# Minibinder mutations against a Chitinophagaceae N-acetyltransferase

The target was an N-acetyltransferase from Chitinophagaceae.

Target sequence: MNFEYLDTPRLRLRVHDKHTYRYAFEQLSGAELEAFFGTGDADALALERRRHEGGMETYRSTFRYFHLIEKASGHVIGSCGFHNWYPEHRRAEIGYALTQEEAKGKGLMREALTRVLQHGFEDLGLERVEALIGADNEPSLALARGAGFVPEGRLRRHWNVAGVLHDSLVFGLLKSEWEEKSRSGTTAAPNRTSKIGHP

Starting binder: MTFREVSDEAIARLGPDARALTRRTRDALLAEFDGDPDAILGFLRRLRREAGFYSNRFGFADVLIAAIRRYERERR

A model of the two together, with the target as the first chain:
């Protein structure tokens, strides 16, 4: 199968949609399937299979997800992408996670996030990207703030984990804000638009 | 070191807001799973996988998974 990719200096971002899910479950098994999803957890793979078999799309929403492949190693090190994507409303929610401990602290997720946001605003016609981030998730908060996301609220007692209630912070990033951040670097080198604040 | 001790070290490095919440969540998980780090690891991995697109919402999960992995390495 030929995959679609986005590129960054250190990463290949492999597109995932219903076609890549079909390929994975029809053509891959065992270790190949585990490598494809970046997990050896049987329950997680079973959940991905149920998602595939039950469909991940509605008549109004879909997704556009990327596995982050480190060019130096060829390994999947995490994921980043859009879910709850409503093309008619031109908005999507972004999520991201690294699965490889050794990939942390190298700016790889910031690099991926910048490219995925560019794709969302320039190629997918998004006007808004949102993120819901646990109030305790300091690395994810730093990434969102560095990318220029604007705080929009706090969902109190949003998740129940073993009887402990957790808040979520709501962030939004508008296409105009993303464009303004890019324009603020008009006298600087092109990598100014990828310079994002950090923790 | 026990898992509680390993995880206390990881939690101590968090900022003040995250520290208390992660400790409370760790303690609740220990109670729920009878102190079994393998059962807690299974739960946290499932939580992250089921969250999939929402994994950003669970910062405590990364901290505790790392602590369990360290505990398991040192137990050998």
């Amino acid at each position: 199968m030929n995959f679609e990719y986005l590129d960054t200096p250190r990463l290949r971002l492999r597109v995932h949609d219903k076609h890549t899910y079909r390929y994975a479950f029809e053509q891959l098994s065992g270790a190949e399937l585990e490598a494809f999803f970046g997990t050896g957890d049987a329950d997680a793979l079973a959940l991905e299979r149920r998602r595939h078999e039950g469909g991940m799309e509605t008549y109004r929403s879909t997704f556009r997800y990327f596995h982050l492949i480190e060019k130096a190693s060829g390994h999947v090190i995490g994921s980043c992408g859009f879910h709850n994507w409503y093309p008619e409303h031109r908005r999507a929610e972004i999520g991201y996670a690294l699965t490889q401990e050794e990939a942390k602290g190298k700016g790889l997720m910031r690099e991926a996030l910048t490219r995925v946001l560019q794709h969302g605003f320039e190629d997918l016609g998004l006007e808004r990207v949102e993120a819901l981030i646990g109030a305790d998730n300091e690395p994810s908060l730093a990434l969102a703030r560095g990318a220029g996301f604007v705080p929009e609220g706090r969902l109190r007692r949003h998740w129940n984990v073993a009887g402990v209630l957790h808040d979520s912070l709501v962030f939004g990033l508008l296409k105009s804000e993303w464009e303004e951040k890019s324009r603020s670097g008009t006298t600087a080198a092109p990598n100014r638009t990828s310079k994002i604040g950090h923790p | 070191m026990t898992f509680r001790e390993v995880s206390d070290e990881a939690i101590a490095r968090l900022g003040p807001d995250a520290r208390a919440l992660t400790r409370r969540t760790r303690d609740a998980l220990l109670a729920e799973f009878d102190g079994d780090p393998d059962a807690i690891l299974g739960f946290l991995r499932r939580l992250r996988r089921e969250a999939g697109f929402y994994s950003n919402r669970f910062g405590f999960a990364d901290v505790l998974i790392a602590a369990i992995r360290r505990y398991e390495r040192e137990r050998r």

All structures and effects on binding here were computed, so they are presumably reasonable guesses and not measurements.

## The binder's central loop and flanking helices

The first variant was A18I/N56Y. Binder A18, in helix 2, rested on target D136, while N56, in the central loop between helices 3 and 4, lay against target Y96 and I133 and hydrogen-bonded with Y96, G134 and N137. In prediction, it looked like neither a better nor a worse binder than the starting design, which remained the current lead. I18 stayed on D136, and Y56 reached target I94, G95 and L132 but lost the backbone bond to G134, perhaps an even trade.

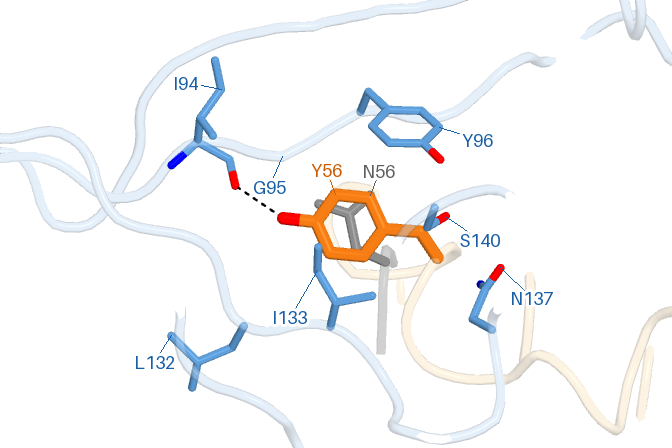
N56Y, with the old side chain gray, the new one orange, and target residues including Y96, L132 and I133 blue. Only one of the repeated predictions is pictured each time, with dashes for its possible hydrogen bonds; the discussion ignores those that don't recur across predictions.

R24W replaced a helix 2 arginine that grazed target V164. The predicted outcome for target engagement was a loss. Despite its size, tryptophan packed no better on V164, and the contacts did not explain the decline.

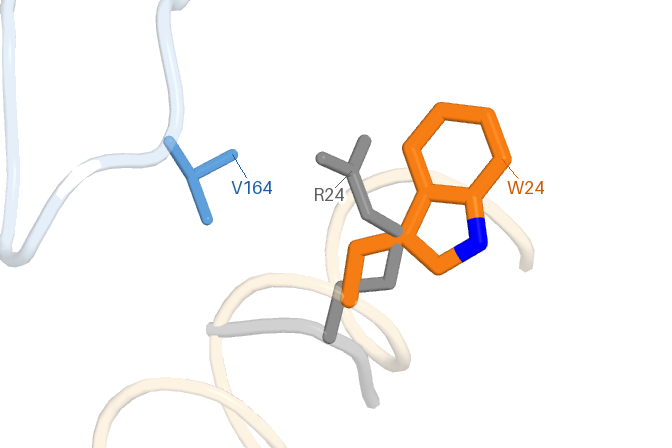
R24W beside target V164.

In T25L/R45A/G59Q, binder T25 had hydrogen-bonded to target H166, R45 had no regular partner, and G59 had brushed target D136 and N137. With these mutations in the sequence, expected affinity was far lower. The binder could no longer be placed reliably. Losing the threonine hydroxyl or crowding the glycine site may have been responsible, but neither was tested alone.

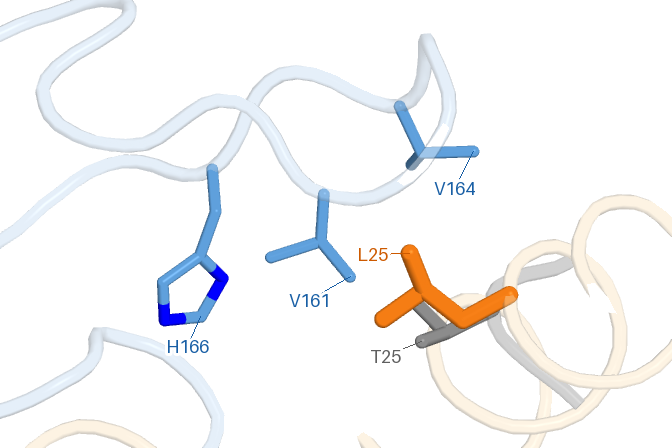
T25L near target V161, V164 and H166.

R46E/R48K/F58P changed binder R46, which skimmed target D43, R48, which skimmed target L98 and T99, and F58, which sat on target W159 and V161. The modelled variant looked like a worse binder than the current lead. E46 formed a salt bridge with target R50, but K48 had no lasting contact and P58 left W159 and V161. Binder E50 also lost its hold on target L47 and R51. Proline may have distorted the start of helix 4.

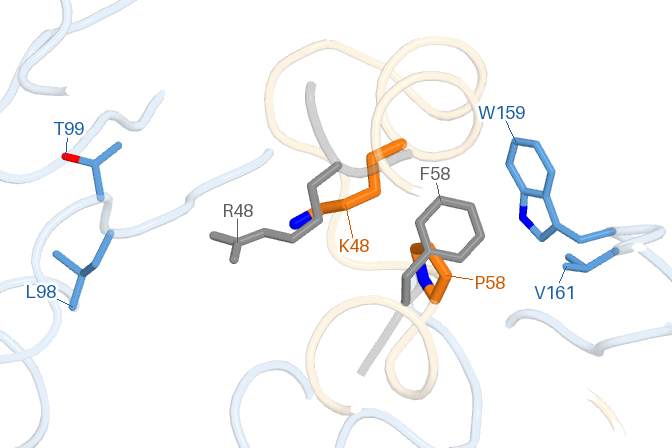
F58P and R48K with target L98, T99, W159 and V161.

R24H put a different ring in place of the arginine at the edge of target V164. Computed engagement of the target fell. Histidine did pack against V164, but binder L47 came off target V161. Since both rings fared worse, arginine's charge or flexibility may have mattered here.

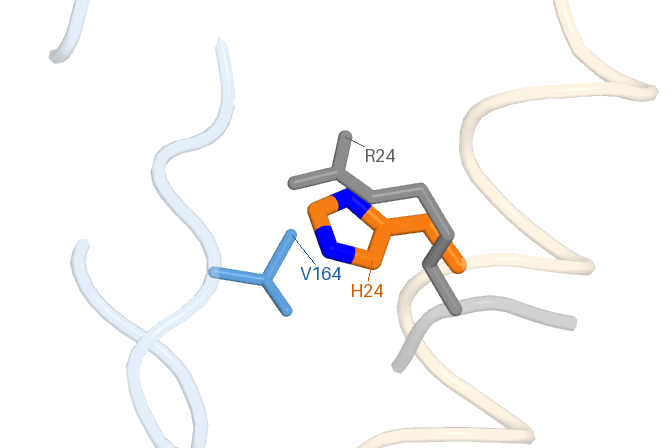
R24H beside target V164.

N56F/F60V altered the loop asparagine next to target Y96 and I133, and a helix 4 phenylalanine lying on target V161 and H166. With both in place, predicted affinity was about unchanged. F56 reached further, to target I94, A131, S140 and L143, while V60 kept H166 and its backbone bond to target D136 but lost V161. Gains at one site may have offset losses at the other.

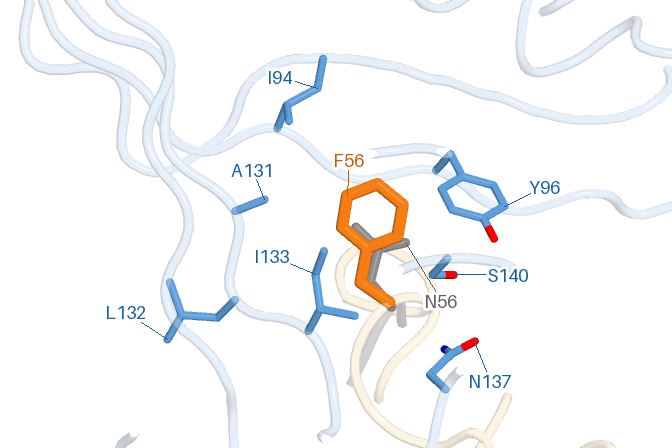
N56F among target I94, Y96, A131, I133 and S140.

L14P/R45Q/N56K combined another change to that asparagine with mutations of binder L14, which brushed target E138, and the unengaged R45. The variant looked like a far worse binder in prediction, and no dependable binding arrangement emerged. Lysine may have been costly in a largely nonpolar site that had accepted aromatic rings, though proline could also have disturbed the loop before helix 2.

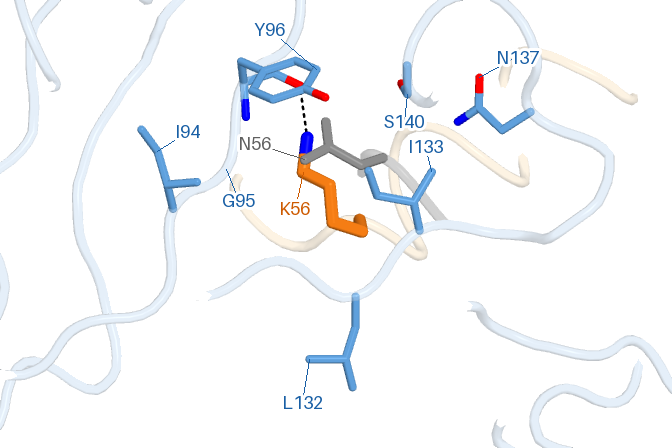
N56K with target I94, Y96, L132 and I133.

In E50Y/F53I/S55V, binder E50 had contacted target L47 and R51, F53 had nestled against target F63, Y65 and H83, and S55 had skimmed target Y96, A97 and N137. The computed outcome for engagement was essentially no change. Y50 made only glancing contact and I53 lost F63, while V55 settled on A97 and binder D62 paired with target K104. These shifts plausibly cancelled out.

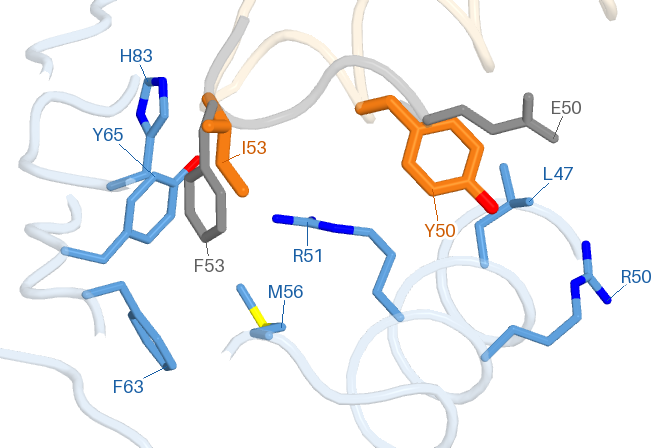
F53I and E50Y with target L47, R51, F63, Y65 and H83.

L21M/Y54S/S55Q changed binder L21, which lay on target D136 and H166, Y54, which lay on target H83 and E93 and hydrogen-bonded to N84, and the lightly engaged S55. Once these were in the sequence, expected affinity was higher, and the variant became the current lead. M21 kept the leucine's partners, S54 made no lasting contact, and Q55 rested on target A97. Binder F53 gained target S79, C80 and G81. Removing the tyrosine may have let the loop reseat, although no single mutation could be credited.

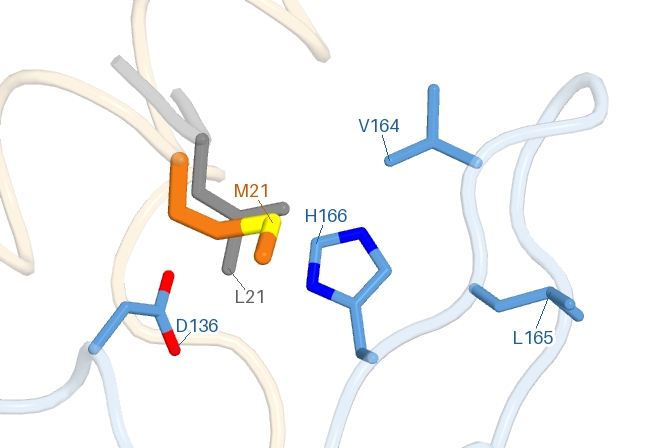
L21M near target D136, V164 and H166.

## Binder helix 2 and the target surface around D136

L14Y enlarged the binder loop residue that brushed target E138. In prediction, the variant looked no better or worse than the current lead and was not kept. Tyrosine lay across target E138 and P139, but this presumably exposed packing seemed to add little.

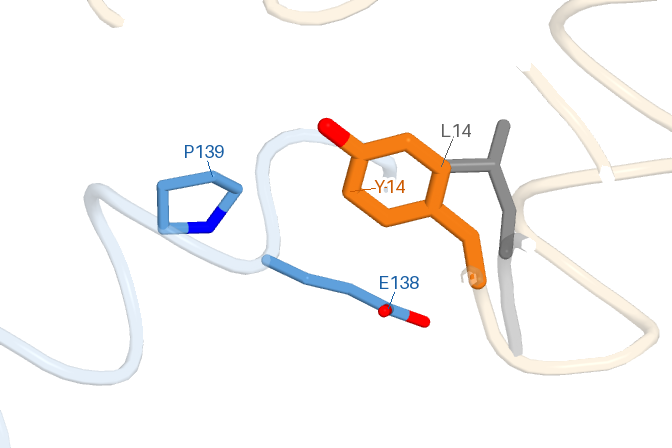
L14Y beside target E138 and P139.

M21Q/F58Y replaced the methionine on target D136 and H166 and the phenylalanine on target W159 and V161. The result was a loss of predicted engagement. Q21 held only H166, Y58 made just marginal contact, and binder G15 and A18 both let go of target E138. A polar residue at position 21 may have seated helix 2 less well, though its effect was not separated from that of F58Y.

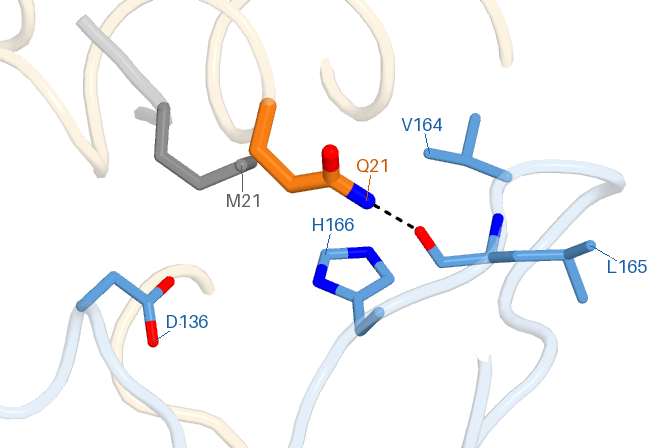
M21Q near target D136, V164 and H166.

D17E lengthened a helix 2 aspartate that had no consistent partner on the target. With it in the sequence, computed affinity was higher, and this became the current lead. E17 formed a salt bridge with target R154, despite lying near the like charge of target D167. The extra methylene probably let the carboxylate meet the arginine more comfortably.

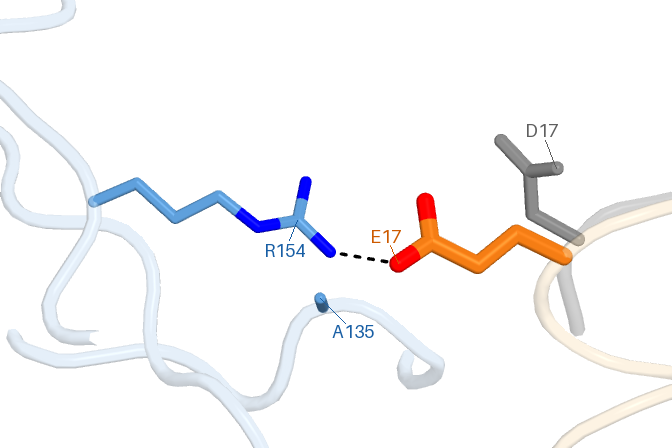
D17E with target A135 and R154.

## The target strands around Y96 and W159

In Q55F/R57Q/F58Y, binder Q55 had rested on target A97, R57 had lain on target W159 with a backbone bond to G134, and F58 had covered W159 and V161. The modelled variant looked about as good a binder as the current lead, which was retained. F55 only grazed target N137, whereas Q57 hydrogen-bonded to W159 and reached target L132 and I133. Y58 kept the phenylalanine's partners. Binder F53 lost its backbone bond to target Y96, which may have helped cancel the gains.

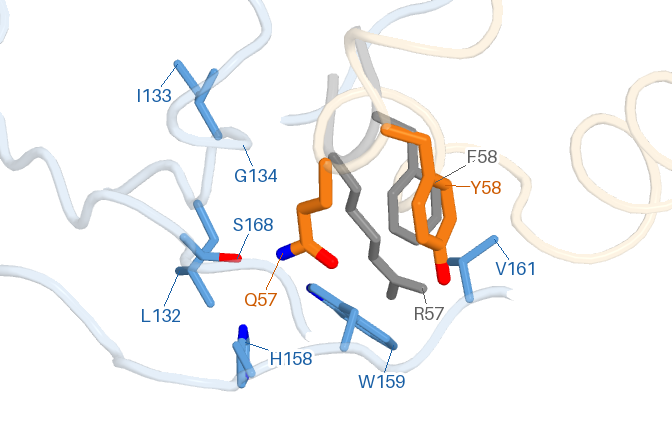
R57Q and F58Y with target L132, I133, W159 and V161.

F53P/F58K removed the rings of binder F53, which lay against target Y65, S79, C80 and G95, and F58, on target W159 and V161. The predicted outcome for engagement was a decline. P53 kept only Y65 and the backbone bond to target Y96, K58 lay along target W159 and H166, and binder Q55 came off target A97. Proline probably filled the site at position 53 poorly, though it was not tried alone.

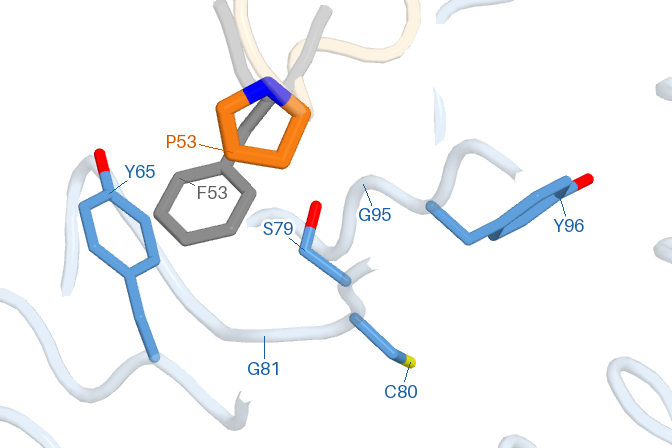
F53P among target Y65, S79, C80, G95 and Y96.

L29F/R57F/F60N changed binder L29, on target A162, R57, on target W159, and F60, on target V161 and H166. With these mutations, expected affinity was far lower. The complex was too uncertain for contacts to be read. A polar residue at position 60 may have undermined the nonpolar packing there, or the new rings may not have fitted.

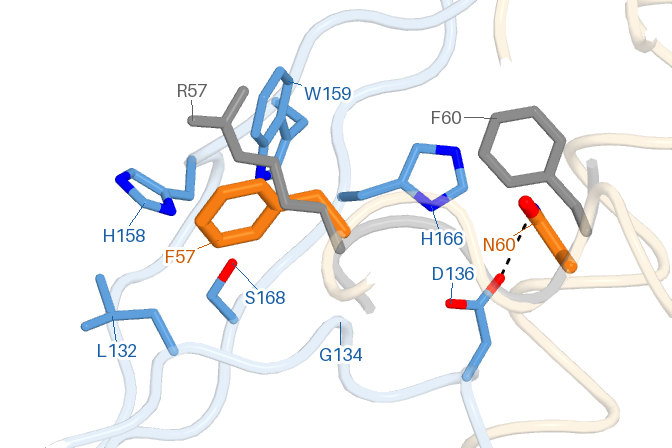
R57F and F60N with target G134, D136, W159 and H166.

G42A/F58K paired a mutation of a helix 3 glycine that made no regular target contact with replacement of the phenylalanine on target W159 and V161. In prediction, the variant looked like a better binder, and it became the current lead. A42 stayed off the interface, and K58 only skimmed target Y96, A97 and N137. Binder Q55 moved from A97 onto target Y96 and I133, hydrogen-bonding to the Y96 backbone. Alanine may have steadied the helix while the loop reseated. Since F58K had also appeared in a losing variant, it could not take the credit alone.

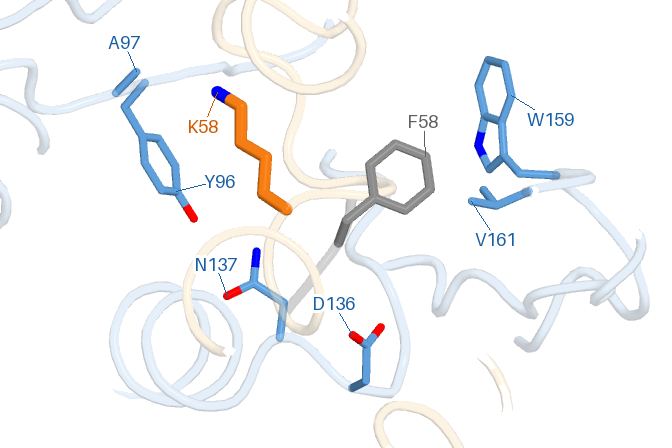
F58K with target Y96, A97, N137, W159 and V161.

## The charged edges of the interface

R49Y replaced a helix 3 arginine that formed salt bridges with target D41 and D43 and leaned on A44. Computed engagement showed no real change, and the mutation was not carried forward. Y49 lay on target A44 and L47 and kept the backbone bond to R51. Binder R45 took over the pairing with D41, which may have compensated.

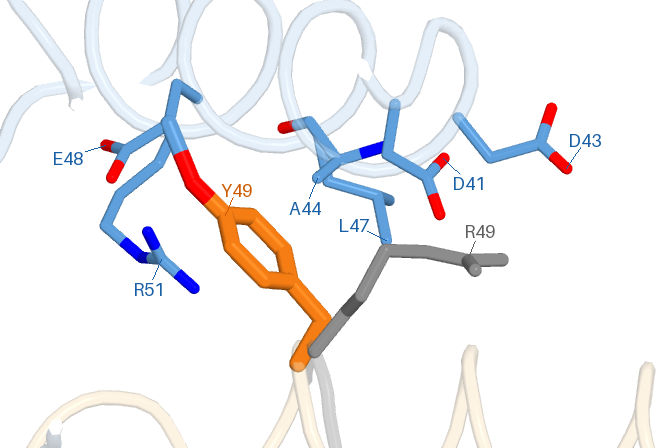
R49Y near target D41, D43, A44, L47 and R51.

E17D shortened the binder glutamate that paired with target R154 close to D167. Once aspartate was back in the sequence, predicted affinity was lower. D17 also formed a salt bridge with R154 here, so the contacts alone did not explain the drop. Together with the earlier D17E result, it suggested that glutamate made the pairing with better geometry.

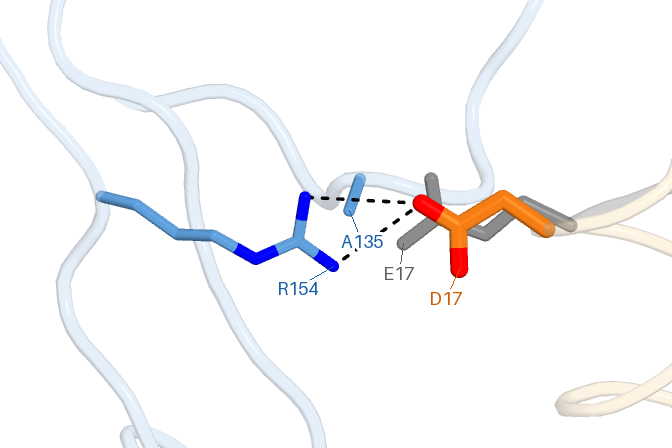
E17D with target A135 and R154.

## The interface as a whole

The best design carried D17E/L21M/G42A/Y54S/S55Q/F58K. It was predicted to bind far better than the starting design, with a confidently modelled interface.

Final binder: MTFREVSDEAIARLGPEARAMTRRTRDALLAEFDGDPDAILAFLRRLRREAGFSQNRKGFADVLIAAIRRYERERR

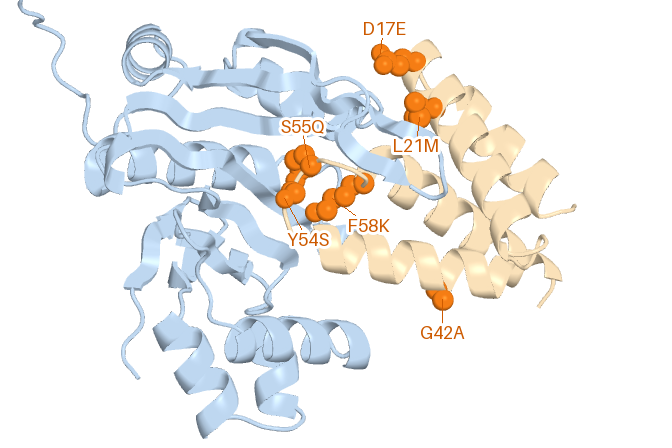
The final complex, with the target pale blue, the binder pale orange and the side chains that differ from the start as orange spheres.

Along binder helix 2, the predictions favored glutamate over aspartate at position 17, facing target R154, a preference isolated in both directions. They also favored arginine over tryptophan or histidine at 24. The best design had nonpolar A18 and M21 against target D136, the T25 hydroxyl by target H166, and L29 on target A162. From helices 3 and 4, hydrophobic F43, L47 and F60 gathered around target V161. Binder R49 met the acidic target D41 and D43, although tyrosine served about as well.

In the central loop, the favored arrangement had a bulky nonpolar residue at 53 against target Y65 and H83, followed by a small serine at 54. Polar Q55 and N56 hydrogen-bonded to the target backbone at Y96 and G134 and to target S140 and S168, while binder R57 covered target W159 and V161. The gains involving binder positions 21, 42, 54, 55 and 58 came only in combinations.

The predictions disfavored variants with proline at binder position 14, 53 or 58, lysine at 56, leucine at 25, or a polar amide at 21 or 60, though each came with other mutations. Extra aromatic contact, as at position 14, was not enough to raise predicted affinity.